A nanobody against a Burkholderia multivorans transcriptional regulator

The starting design is a nanobody that sits against the N-terminal part of this regulator and reaches across to a second helix.

Target: MDILTYLSIRNTPQADFAKALGVSQGLVCQWIKKRRPVAADRCVSIERVTGGAVGRRDLRPDDWHLIWPELAEPAKEGA

Starting nanobody: EVQLVESGGGLVQPGGSLRLSCTASGMISRDNLMGWYRQAPGNQRELAATITRGGTPYYADSVKGRFTISRDKNTVYLQMNSLKPEDTAVYYCHLVLLSDDDELVNYWGQGTQVTVSS

Residues are numbered sequentially along each chain, not by an antibody scheme. All structures and outcomes here are computed predictions, untested by experiment.

The binder's Leu33, Leu47, Tyr58 and Val96 cover the target's Met1, Leu4, Thr5 and Ile9. From CDR3, Leu104 meets the target's Leu7 and Gln14, while Leu98 lies against its Cys29, Ile32 and Lys33. The binder's Asp31 and Asp102 form salt bridges with the target's Lys34 and Lys33, respectively. Each variant mutates the running best, initially this design, and is compared with it.

Q: If you tried D31H and L104Y, what would you anticipate for binding?

A: A predicted decline. CDR1's Asp31 pairs with the target's Lys34, and Leu104 packs against its Leu7 and Gln14. Histidine removes the negative charge and tyrosine adds bulk, but the variant cannot be placed reliably, so the cause is unclear.

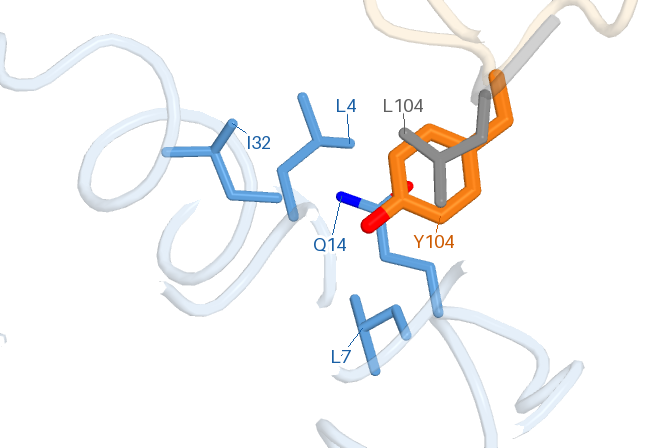
L104Y near the target's Leu4, Leu7 and Gln14, with the old side chain gray, the new one orange and target residues blue. Here and below, any dashes link polar atoms that lie close in one sampled model; the text goes by what most predictions agree on, which may be fewer bonds.

Q: In what direction, if any, would Y58E and L98M move binding?

A: Predicted binding stays about level, and neither is kept. In CDR2, Glu58 preserves tyrosine's contacts with the target's Met1 and Ile9 and adds Thr5, so a ring seems dispensable. Met98 keeps the target's Cys29 and Ile32 but loses Lys33, and the binder's Val96 slips off Leu4.

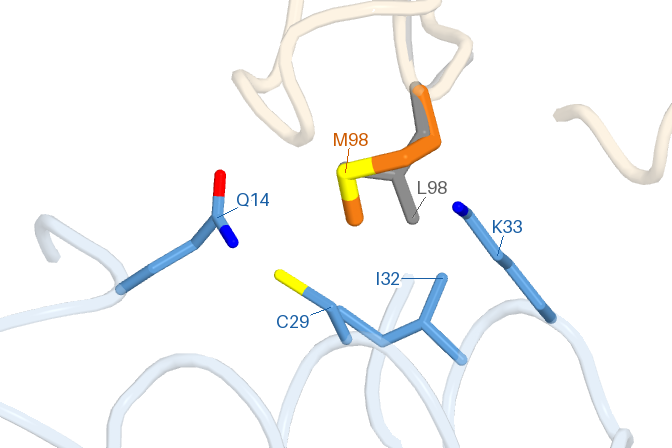
L98M near the target's Cys29, Ile32 and Lys33.

Q: What is the expected outcome of L33F with T52S?

A: Probably much weaker binding, with no dependable pose. Leu33 in CDR1 rests on the target's Leu4 and Thr5, where phenylalanine may be too large. Thr52 in CDR2 only grazes the target, though its mutation could contribute.

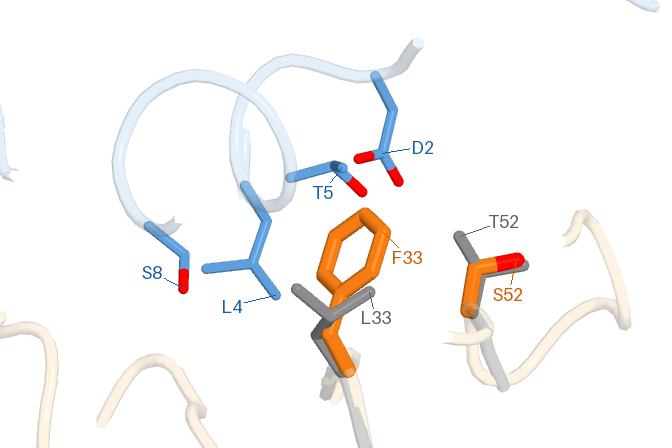
L33F and T52S, overlaid on the earlier pose, near the target's Asp2, Leu4 and Thr5.

Q: What would you anticipate from Y58V, H94Q and V96W?

A: A decline in predicted binding. Valine shortens the side chain covering the target's Met1 and Ile9, glutamine replaces a histidine brushing its Ser8, and tryptophan puts a large ring by its Leu4. The placement is too uncertain to separate their effects.

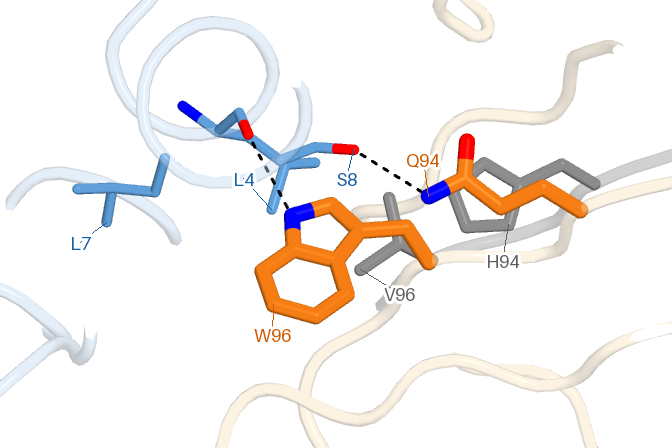
V96W and H94Q near the target's Leu4, Leu7 and Ser8.

Q: Which way, if any, would N32Y, T52K and H94Y move binding?

A: Sharply downward, in the prediction. The original residues only skim the target's Leu4, Asp2, Thr5 and Ser8. All the replacements are larger and might crowd the interface, but no trustworthy pose confirms this.

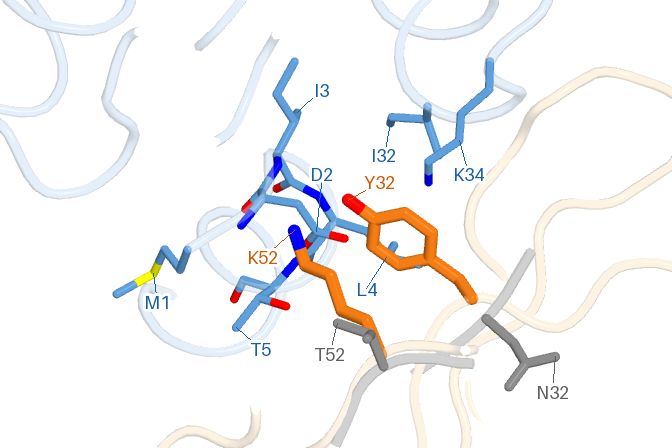
T52K and N32Y, overlaid on the earlier pose, near the target's Asp2, Leu4 and Thr5.

Q: What is the expected outcome of D31L, L33I and D102R?

A: Probably diminished binding, and the pose is unresolved. Both aspartates that pair with target lysines are gone, and arginine could repel the target's Lys33. Isoleucine also changes the shape offered to its Leu4 and Thr5.

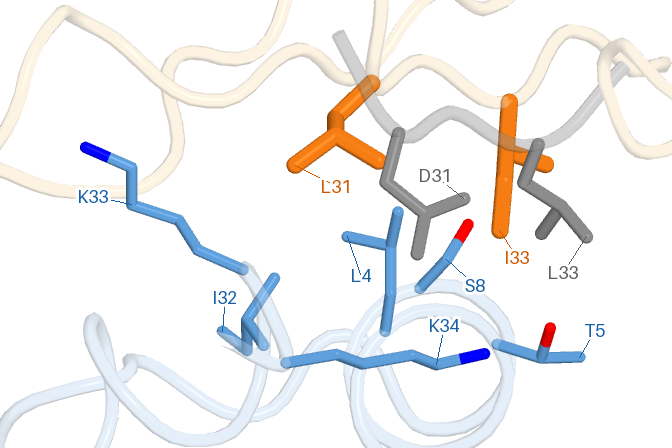
L33I and D31L near the target's Leu4, Thr5 and Lys34.

Q: If you tried T50S, Y58G and L104Y, what would you anticipate?

A: A large predicted decline, without a settled pose. Serine trims a marginal CDR2 contact, glycine removes the side chain covering the target's Met1 and Ile9, and tyrosine enlarges the one beside its Leu7. Both lost packing and crowding are plausible.

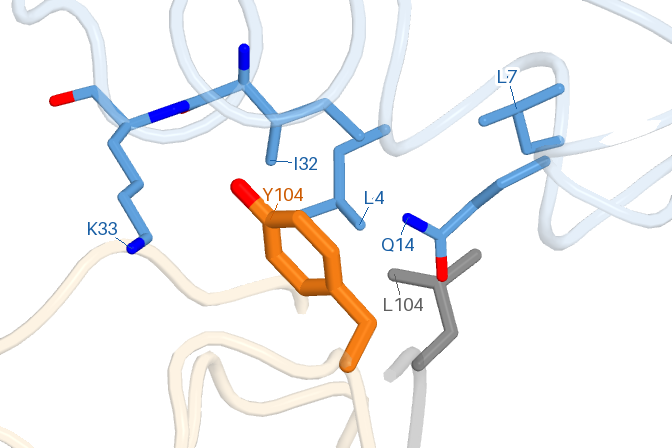
L104Y, overlaid on the earlier pose, near the target's Leu7 and Gln14.

Q: In what direction, if any, would T52D, Y58N and D102S move binding?

A: Downward, by prediction. Asp52 brings a like charge near the target's Asp2, Asn58 keeps Ile9 but loses Met1, and Ser102 cannot form the salt bridge to Lys33. The binder's Leu104 also leaves Gln14 for Leu4, which Val96 no longer covers. Less favorable electrostatics may be partly responsible.

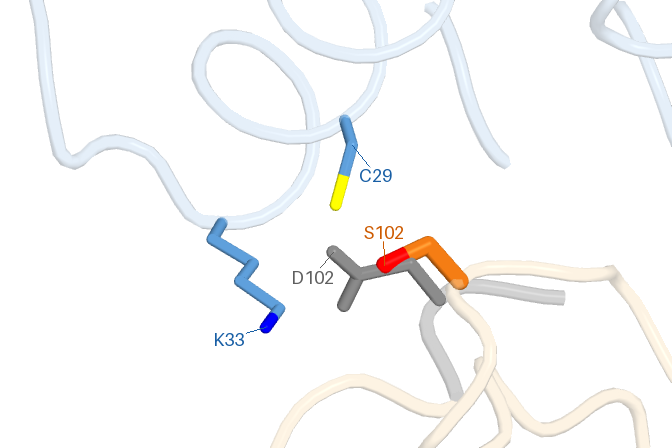
D102S near the target's Cys29 and Lys33.

Q: What is the expected outcome of L33V, T50F and V96I?

A: Probably far weaker binding. Positions 33 and 96 both pack against the target's Leu4, while phenylalanine adds a ring where Thr50 just reaches its Thr5 and Ile9. Lacking a reliable pose, the contacts cannot explain the drop.

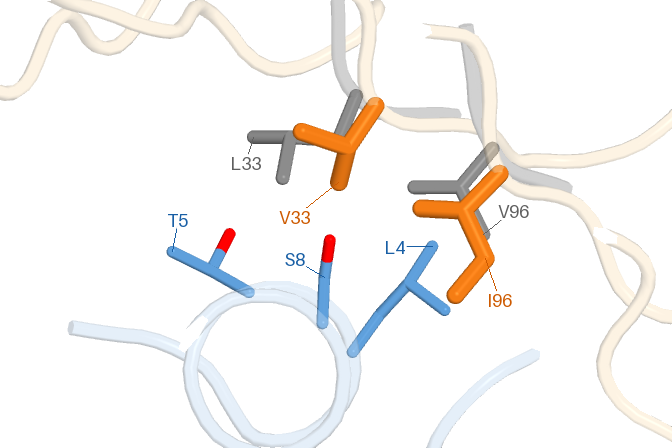
L33V and V96I near the target's Leu4, Thr5 and Ser8.

Q: What would you anticipate from R30E and P57A?

A: Essentially no predicted change, and neither is kept. These CDR1 and CDR2 positions make no lasting target contact before or after, which may be why even a charge reversal is tolerated. The binder's Asp31 gains packing against the target's Ile32 and Lys33, without evident benefit.

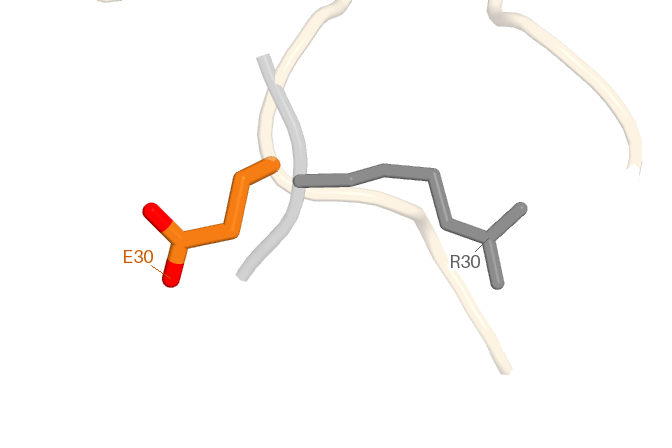
R30E, with no target residue close enough to draw.

Q: Which way, if any, would D31N, N32I and Y58W move binding?

A: Steeply downward in the model, with no convincing placement. Asparagine gives up the salt bridge to the target's Lys34, isoleucine replaces a polar residue near its Leu4, and tryptophan enlarges the ring over its Met1 and Ile9. No single cause can be identified.

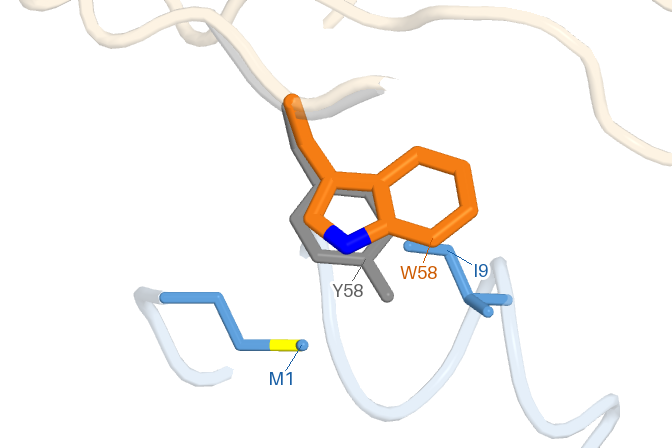
Y58W, overlaid on the earlier pose, near the target's Met1 and Ile9.

Q: What is the expected outcome of D31N, L33Y and D102G?

A: Probably greatly diminished binding, and the pose is uncertain. Neither salt bridge to the target's lysines can form, and glycine may loosen CDR3. Like phenylalanine earlier, tyrosine may be too bulky against the target's Leu4 and Thr5.

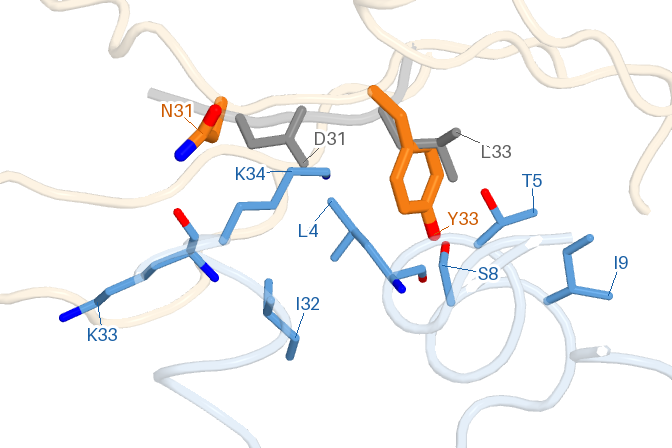
L33Y and D31N, overlaid on the earlier pose, near the target's Leu4, Thr5 and Lys34.

Q: If you tried D31F and V96F, what would you anticipate?

A: A predicted improvement, and this becomes the running best. Phe31 trades the salt bridge to the target's Lys34 for packing on its Lys33, and removes a like charge near its Asp2. Phe96 extends valine's contact with the target's Leu4 to Leu7 and Ser8. The binder's Thr50 and Tyr58 gain packing too, while Asp102 and Leu104 lose their backbone hydrogen bonds to Gln14. Broader nonpolar contact probably outweighs the losses, though neither mutation is tested alone.

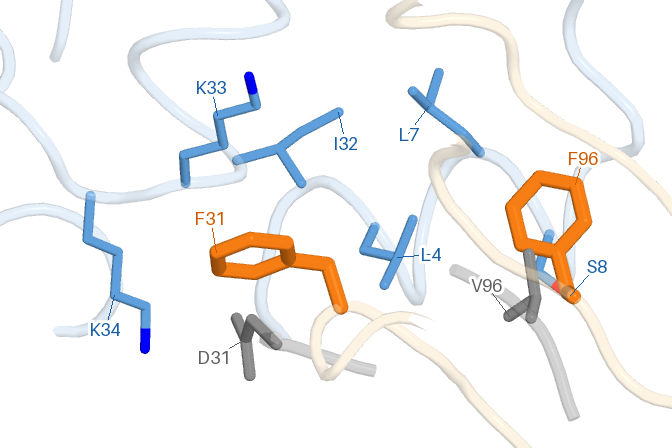
D31F and V96F near the target's Leu4, Leu7, Ser8 and Lys33.

Q: In what direction, if any, would L98H and S99D move binding?

A: Far downward, in the prediction. Histidine puts a polar ring where leucine packs against the target's Cys29, Ile32 and Lys33, and Ser99 has no steady contact to lose. No reliable pose emerges to explain the result.

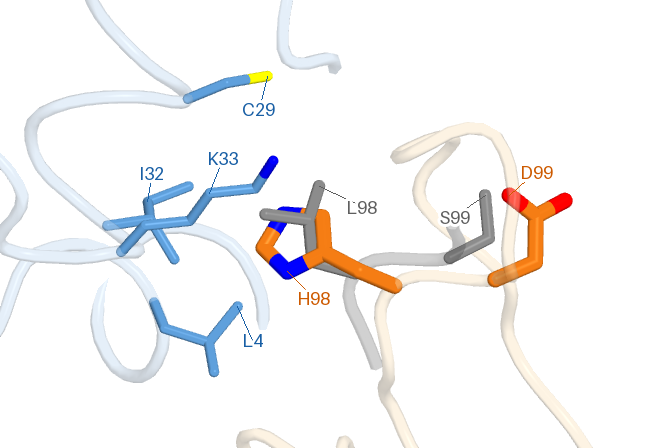
L98H and S99D, overlaid on the earlier pose, near the target's Cys29, Ile32 and Lys33.

Q: What is the expected outcome of Y58V with L104A?

A: Probably much weaker binding, without a clear pose. Tyr58 now covers the target's Met1, Thr5 and Ile9, and Leu104 its Leu7 and Gln14. Shortening both may remove too much packing.

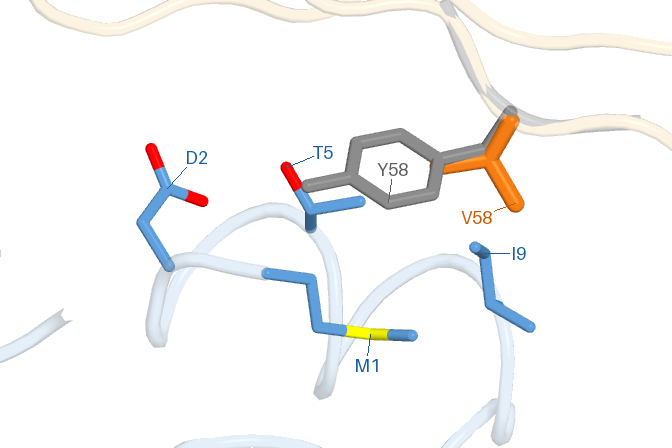
Y58V, overlaid on the earlier pose, near the target's Met1, Thr5 and Ile9.

Q: What would you anticipate from L33V, L98H and S99D together?

A: An improvement in predicted binding, and all three enter the running best. Val33 still packs on the target's Leu4 and Thr5. His98 keeps leucine's contacts and adds a hydrogen bond to the target's Gln14, while Asp99 makes no steady contact. Elsewhere, the binder's Phe31 reaches Lys34, Asp102 regains its bond to Gln14 and Leu104 meets Leu4, though Thr50 and Tyr58 lose their added packing.

L98H and S99D fared badly without L33V, so valine makes the difference in this background, perhaps by letting the loops settle differently. Its earlier poor showing with T50F and V96I suggests that context matters.

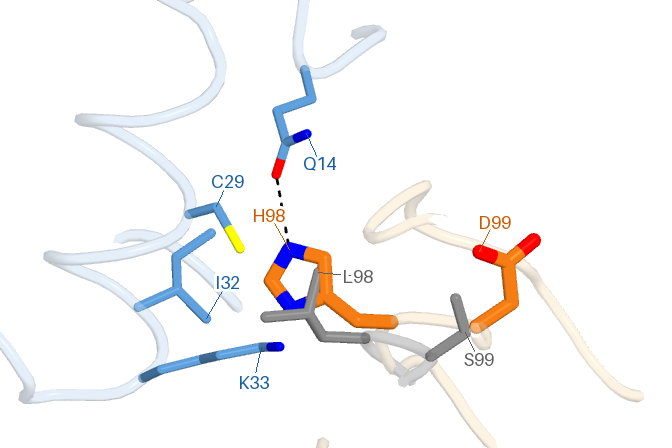
L98H and S99D near the target's Gln14, Cys29, Ile32 and Lys33.

Q: Which way, if any, would N32Y and L104V move binding?

A: Sharply downward in the model, leaving the placement doubtful. Tyrosine adds bulk where Asn32 grazes the target's Leu4, and valine may be too short to span its Leu4, Leu7 and Gln14 as Leu104 does.

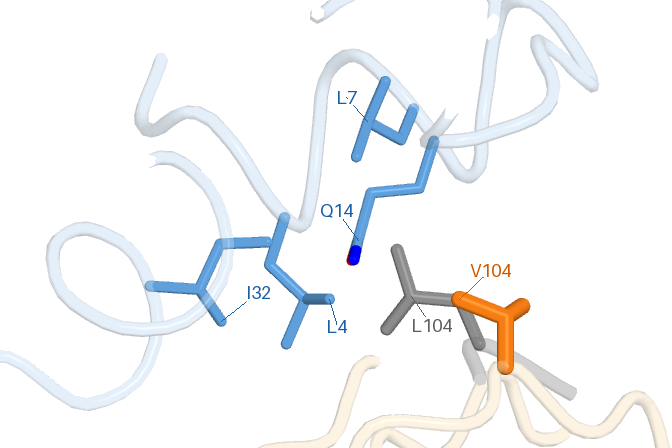
L104V near the target's Leu4, Leu7 and Gln14.

Q: What is the expected outcome of N32D, T50D and F96I?

A: Probably far weaker binding, with no dependable pose. The aspartates put charge near the target's nonpolar Leu4 and Ile9, and isoleucine removes the ring covering its Leu4, Leu7 and Ser8. Any of these could matter.

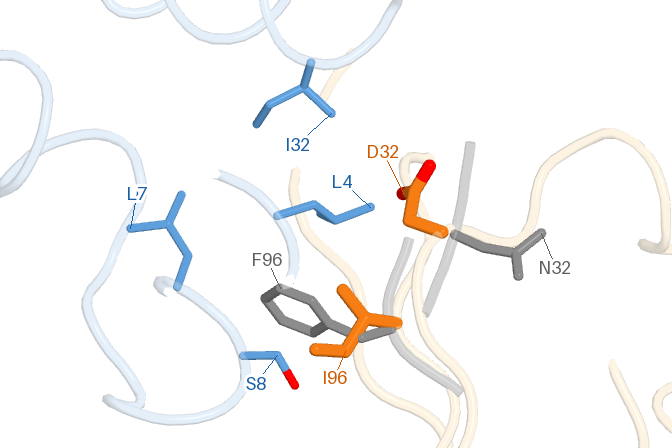
F96I and N32D, overlaid on the earlier pose, near the target's Leu4, Leu7 and Ser8.

Q: If you tried N32T and H98I, what would you anticipate?

A: A large predicted decline. Thr32, like asparagine, only brushes the target's Leu4. Ile98 keeps histidine's packing but loses the hydrogen bond to the target's Gln14, and the contacts just gained by the binder's Phe31, Asp102 and Leu104 disappear. That bond may help seat CDR3, although N32T could share responsibility.

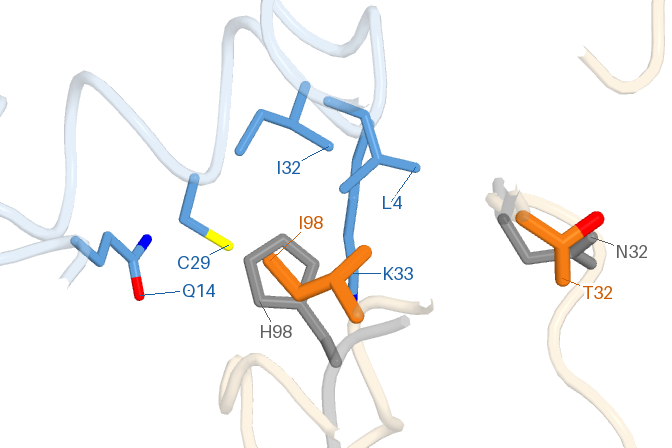
H98I and N32T near the target's Leu4, Gln14, Cys29 and Lys33.

The best design overall carries D31F, L33V, V96F, L98H and S99D. It is predicted to bind far better than the start, with moderate confidence in its interface.

Final nanobody: EVQLVESGGGLVQPGGSLRLSCTASGMISRFNVMGWYRQAPGNQRELAATITRGGTPYYADSVKGRFTISRDKNTVYLQMNSLKPEDTAVYYCHLFLHDDDDELVNYWGQGTQVTVSS

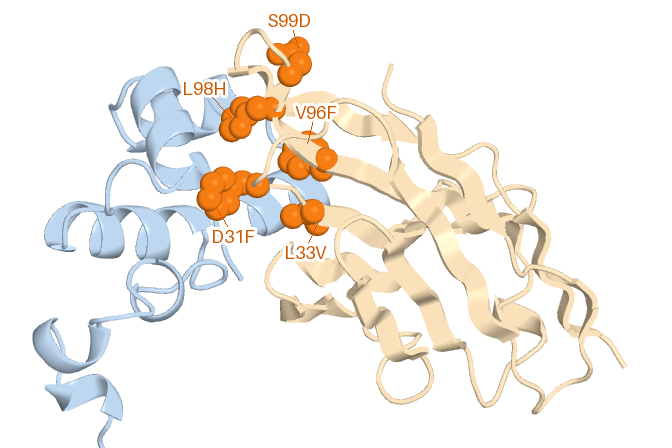
The final complex, with the target pale blue, the binder pale orange and side chains that differ from the start as orange spheres.

The predictions favor nonpolar coverage of the target's Leu4 and its neighbors, supplied by a compact Val33, an aromatic Phe96 and Leu104. The binder's Leu47 and Tyr58 cover the target's Ile9, with Tyr58 also reaching Met1. Toward the second helix, they favor Phe31 against the target's Lys33 and Lys34, an acidic Asp102 paired with Lys33, and His98, which combines packing with a hydrogen bond to Gln14 when Val33 is present.

They disfavor rings at binder position 33, very short side chains at 58, acid near the target's Asp2, and replacing Asn32, Asp102 or Leu104. Each warning comes from combined mutations, so none is established for a single residue.